A lone histidine marks one edge of this helical site, which also offers leucines, a methionine, two tyrosines and scattered charges. The target is a histidine kinase from Aliidiomarina, possibly just one domain of it, and the binder is an antibody Fv.

Target: MNSRNNQAIDWDLINQYRTLLGHDGLNDSIAMLQRVMPDYVVELKAAVVARDERTTRSQAHKIKGSCRSLGLMRVGEVMAWLEKEQWQWQEVDETVAAWPAQFEQDSALLTQG

Starting Fv: VH: EVQLQESGPSLVKPSQTLSLTCSVTGDFVDFIIISWIRKFPGNKLEYMGYIAFSGKKYYHPSLKSRISITRDTSKNQYYLQLNSVTTEDTATYYCARLFGVYWGQGTSVTVSS VL: DIVLTQSPATLSVTPGDSVSLSCRASQSESRDFHWYQQKSHESPRLLIKYTSKLDSGIPSRFSGSGSGTDFTLSINSVETEDFGMYFCQQLGKGGVTFGGGTKLEIK

All structures and rankings here come from computation, and no affinity is measured. Numbering runs sequentially along each chain. Binder residues carry VH or VL, and unprefixed residues are the target's.

## Variant 1

VH Asp27→Thr + VH Tyr50→Asn ranks worse than the starting design. VH Asp27 only grazes His61, while VH Tyr50 lies against Leu20 and Leu21 and hydrogen-bonds to the Leu20 backbone. The variant cannot be placed reliably, so neither change can be singled out.

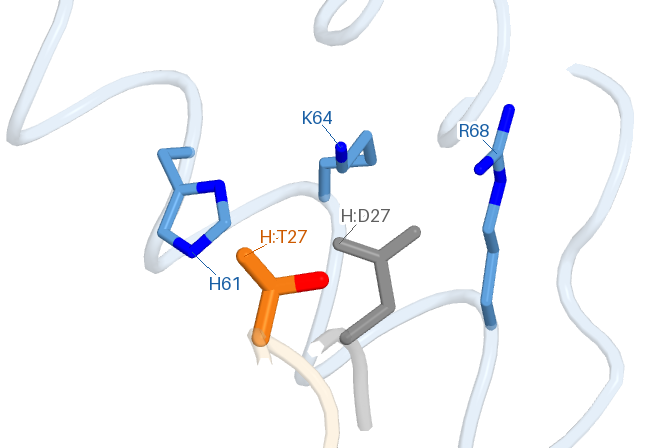
VH Asp27→Thr overlaid on the earlier pose near His61, Lys64 and Arg68, with the old side chain gray, the new one orange and target residues blue. Dashes in these pictures mark polar contacts in a single prediction; the text follows the consensus of the predictions, so the two can differ.

## Variant 2

VL Asp32→Leu is predicted to strengthen binding. The aspartate hardly reaches Asn15, whereas leucine rests against Gln16, probably covering its side-chain carbons better than a carboxylate can. VL Tyr50 also moves its hydrogen bond from the Asp12 backbone to Gln16. This becomes the baseline.

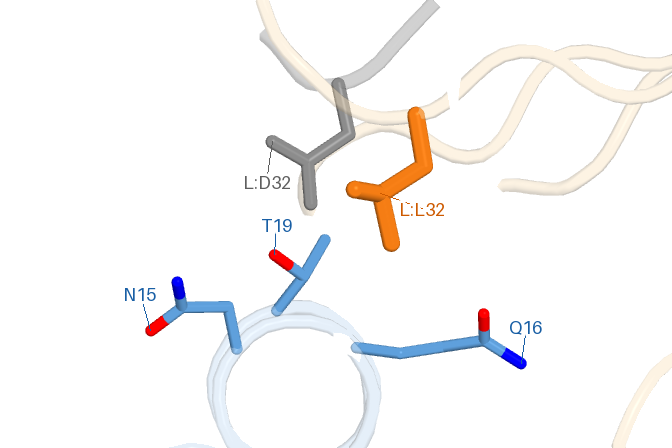
VL Asp32→Leu beside Asn15, Gln16 and Thr19.

## Variant 3

VH Phe53→Pro + VL Gly92→Gln is expected to reduce affinity. The phenyl ring contacts Tyr17, Ser29 and Leu70, but proline just brushes Ser29 and Met32. VL position 92 stays marginal to Thr19 and Leu20, so the missing ring is the likelier cause.

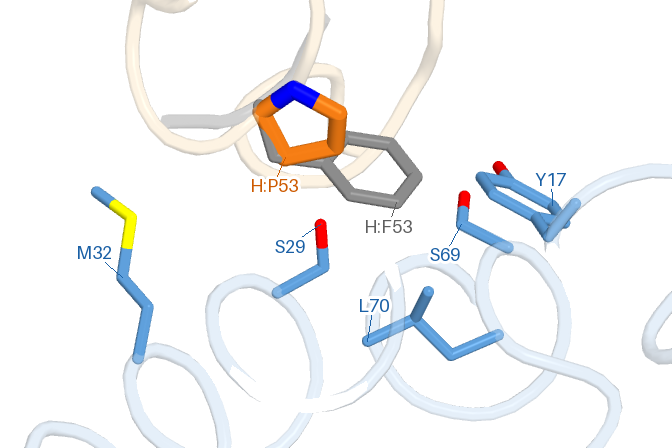
VH Phe53→Pro among Tyr17, Ser29, Met32, Ser69 and Leu70.

## Variant 4

VH Ile32→Trp + VH Lys56→Arg ranks better. Lysine skims Gly25 and Asp28, while arginine settles against Gly25 and forms a salt bridge with Asp28, plausibly through its longer reach. Neither residue at VH 32 holds a target contact, though an indirect contribution is possible. Both changes carry forward.

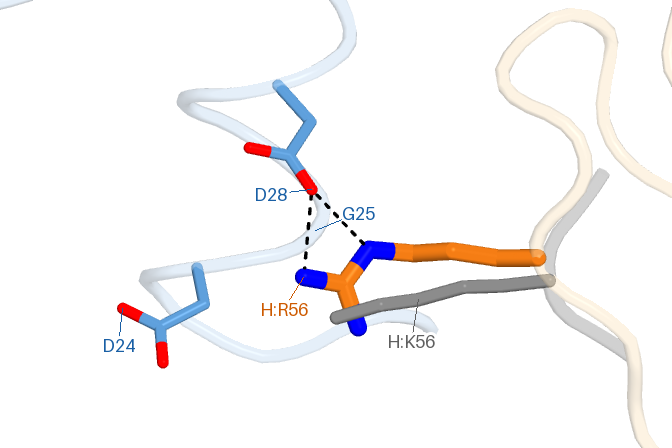
VH Lys56→Arg near Asp24, Gly25 and Asp28.

## Variant 5

VH Phe28→Tyr + VH Ser54→Thr is expected to be a much stronger binder. Tyrosine keeps the ring's contacts with His61 and Lys62. Serine only grazes Met32, whereas threonine, with its extra methyl, fits against Asp28 and Ser29. That is the more visible difference, but the credit cannot be divided. Both join the baseline.

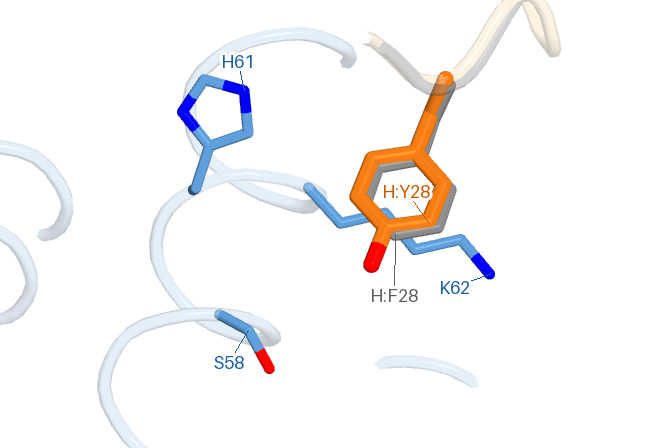
VH Phe28→Tyr beside Ser58, His61 and Lys62.

## Variant 6

VH Asp27→Thr, this time alone, is predicted to weaken binding. In the current baseline the aspartate hydrogen-bonds to His61, while threonine makes no lasting contact. The bond from VH Arg97 to Ser69 goes too. A carboxylate seems the better partner for the histidine.

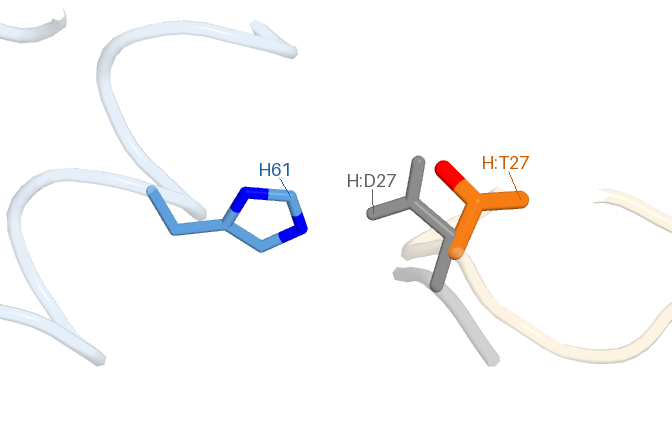
VH Asp27→Thr next to His61.

## Variant 7

VH Phe53→Tyr + VL Lys53→Arg ranks far worse. Of Tyr17, Ser29, Met32 and Leu70, the new tyrosine retains only Met32, perhaps because its hydroxyl is awkward in this largely nonpolar spot. The arginine forms a salt bridge with Asp12, which lysine scarcely reaches, yet that does not rescue the pair.

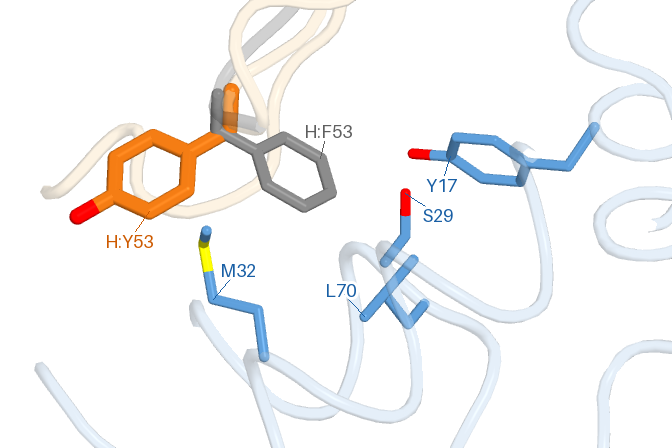
VH Phe53→Tyr among Tyr17, Ser29, Met32 and Leu70.

## Variant 8

VH Tyr28→His + VL Gly92→Arg ranks about the same. The smaller ring keeps Lys62 but lets go of His61, and arginine remains as peripheral to Thr19 and Leu20 as glycine. Both positions appear to have some latitude. The baseline stands.

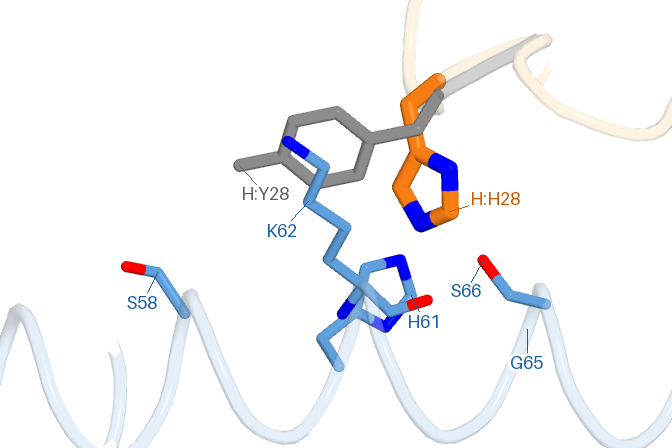
VH Tyr28→His near Ser58, His61, Lys62, Gly65 and Ser66.

## Variant 9

VH Phe31→Ile is expected to reduce affinity sharply. Phenylalanine nestles among Met32, Leu33, Val36, Tyr40 and Ser66, and isoleucine holds none of them. The pose shifts, with VH Trp32 reaching Leu33 and Ser69 while VH Tyr28 leaves His61 and Lys62. A shorter, branched side chain apparently cannot fill this pocket.

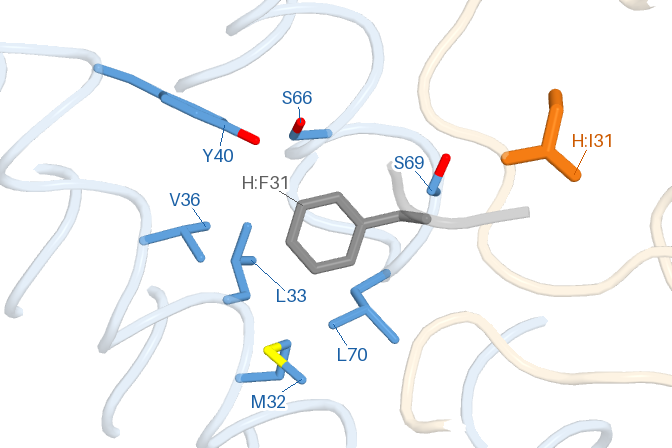
VH Phe31→Ile with Met32, Leu33, Val36, Tyr40, Ser66, Ser69 and Leu70.

## Variant 10

For VH Thr54→Val + VH Phe99→Pro, predicted binding is much weaker. Valine preserves threonine's contacts with Asp28 and Ser29. The phenylalanine spans Leu13, Gln16, Tyr17 and Leu20, but proline reaches only Leu13, which points toward the lost ring.

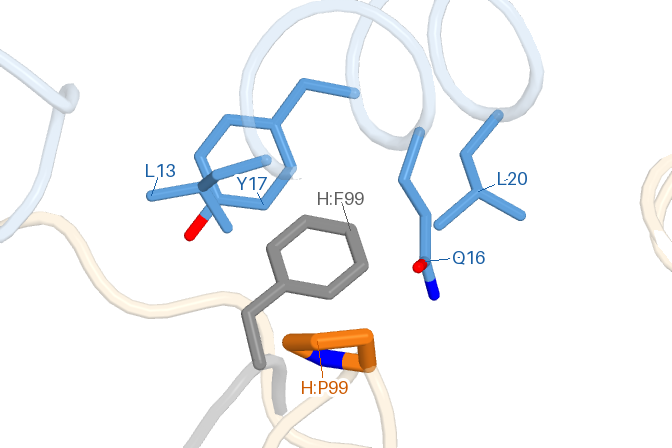
VH Phe99→Pro against Leu13, Gln16, Tyr17 and Leu20.

## Variant 11

VH Thr54→Ile + VH Phe99→Pro also ranks far worse. Isoleucine adds Gly25 to threonine's contacts, but VH Arg56 loses both Gly25 and its salt bridge with Asp28. Proline now meets only Gln16. It is the common suspect, although both variants also remove the threonine hydroxyl.

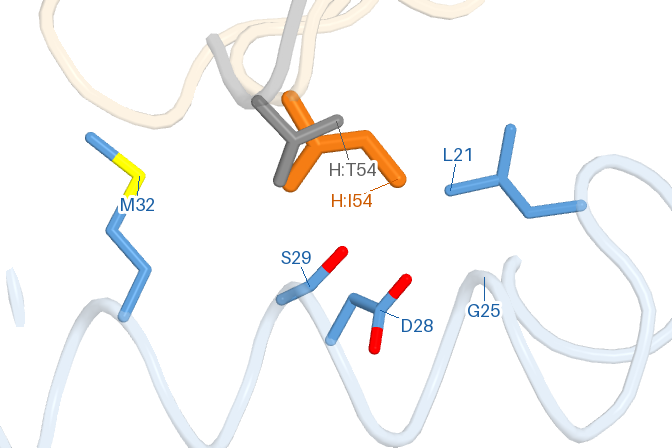
VH Thr54→Ile near Leu21, Gly25, Asp28, Ser29 and Met32.

## Variant 12

VH Asp30→Phe + VL Leu91→Val is expected to be a weaker binder. Phenylalanine trades the aspartate's hydrogen bond to Tyr40 for contact with Met32, and VH Asp27 and VH Tyr28 both lose His61. Valine engages Thr19 and Leu20 more firmly than leucine does, but the disturbance in CDR-H1 may outweigh that.

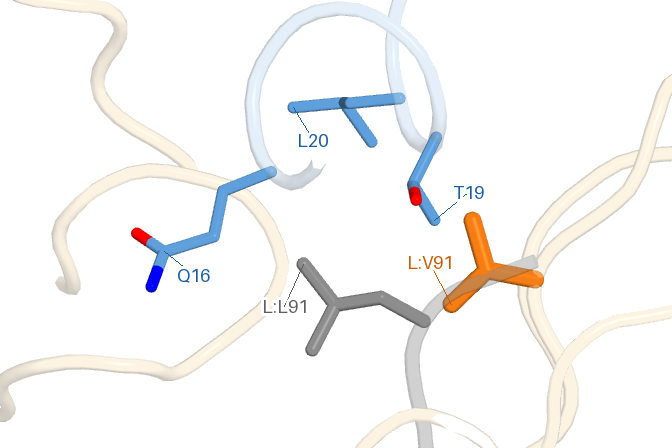
VL Leu91→Val beside Gln16, Thr19 and Leu20.

## Variant 13

VL Tyr50→Trp ranks worse. Tyrosine lies against Asp12 and Gln16 and hydrogen-bonds to the latter. Tryptophan touches Asn15 and Gln16 without that bond, suggesting that the hydroxyl is worth more here than a larger ring.

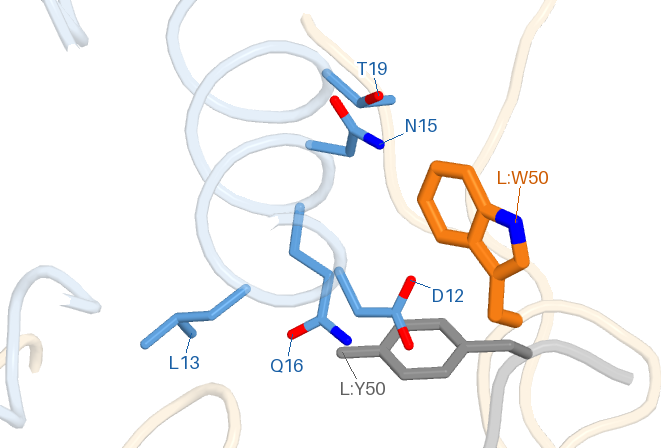
VL Tyr50→Trp with Asp12, Leu13, Asn15, Gln16 and Thr19.

## Variant 14

VH Phe31→Val + VL Gly95→Asn is predicted to weaken binding greatly. Like isoleucine, valine loses its hold on the pocket around Leu33 and Val36, which could be explanation enough. Asparagine also gives up glycine's faint contact with Leu20.

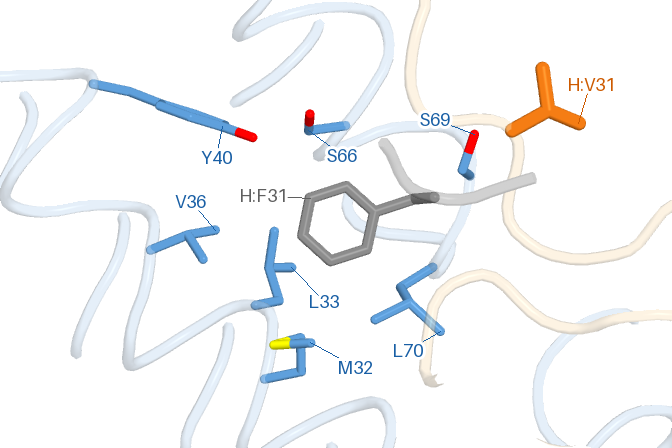
VH Phe31→Val with Met32, Leu33, Val36, Tyr40, Ser66, Ser69 and Leu70.

## Variant 15

VH Asp30→Ser + VH Phe53→Gly ranks far worse. Serine drops the hydrogen bond to Tyr40, and glycine leaves only a trace of contact with Met32 where the ring also met Tyr17, Ser29 and Leu70. Either loss could contribute.

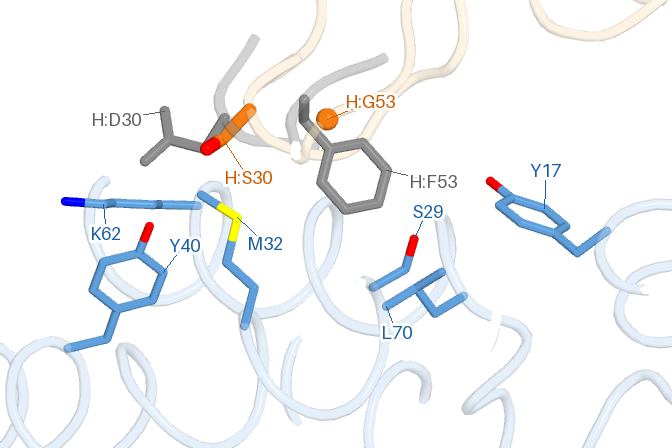
VH Phe53→Gly + VH Asp30→Ser near Tyr17, Ser29, Met32, Tyr40, Lys62 and Leu70.

## What the target wants

The best design is variant 5, which ranks far better than the start and has a confidently predicted interface. It carries VH Phe28→Tyr + VH Ile32→Trp + VH Lys56→Arg + VH Ser54→Thr + VL Asp32→Leu.

Final Fv: VH: EVQLQESGPSLVKPSQTLSLTCSVTGDYVDFWIISWIRKFPGNKLEYMGYIAFTGRKYYHPSLKSRISITRDTSKNQYYLQLNSVTTEDTATYYCARLFGVYWGQGTSVTVSS VL: DIVLTQSPATLSVTPGDSVSLSCRASQSESRLFHWYQQKSHESPRLLIKYTSKLDSGIPSRFSGSGSGTDFTLSINSVETEDFGMYFCQQLGKGGVTFGGGTKLEIK

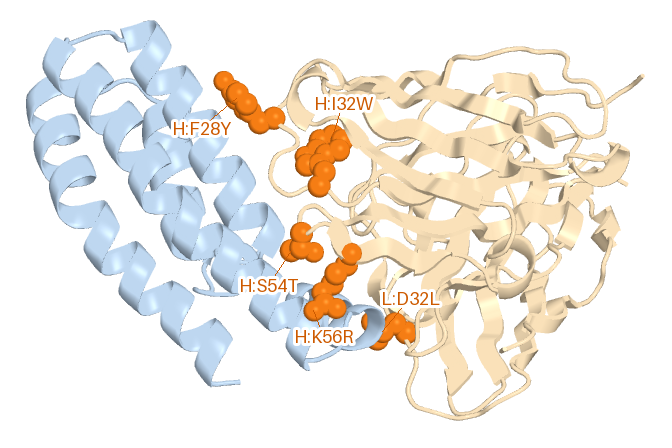
The final complex, with the target pale blue, the binder pale orange and the changed side chains as orange spheres.

The predictions favor phenylalanines over the nonpolar patches: VH 31 in the pocket by Leu33 and Val36, VH 53 against Met32 and Leu70, and VH 99 across Leu13, Tyr17 and Leu20. Only the first is tested alone.

Around them, single changes support aspartate at VH 27 for His61, and leucine at VL 32 and tyrosine at VL 50 for Gln16. Paired changes suggest arginine at VH 56 and threonine at VH 54 beside Asp28, aspartate at VH 30 for Tyr40, and a ring at VH 28 against Lys62.

On these predictions, avoid shrinking the three phenylalanines, adding a hydroxyl at VH 53, or trading the surrounding hydrogen bonds for bulk.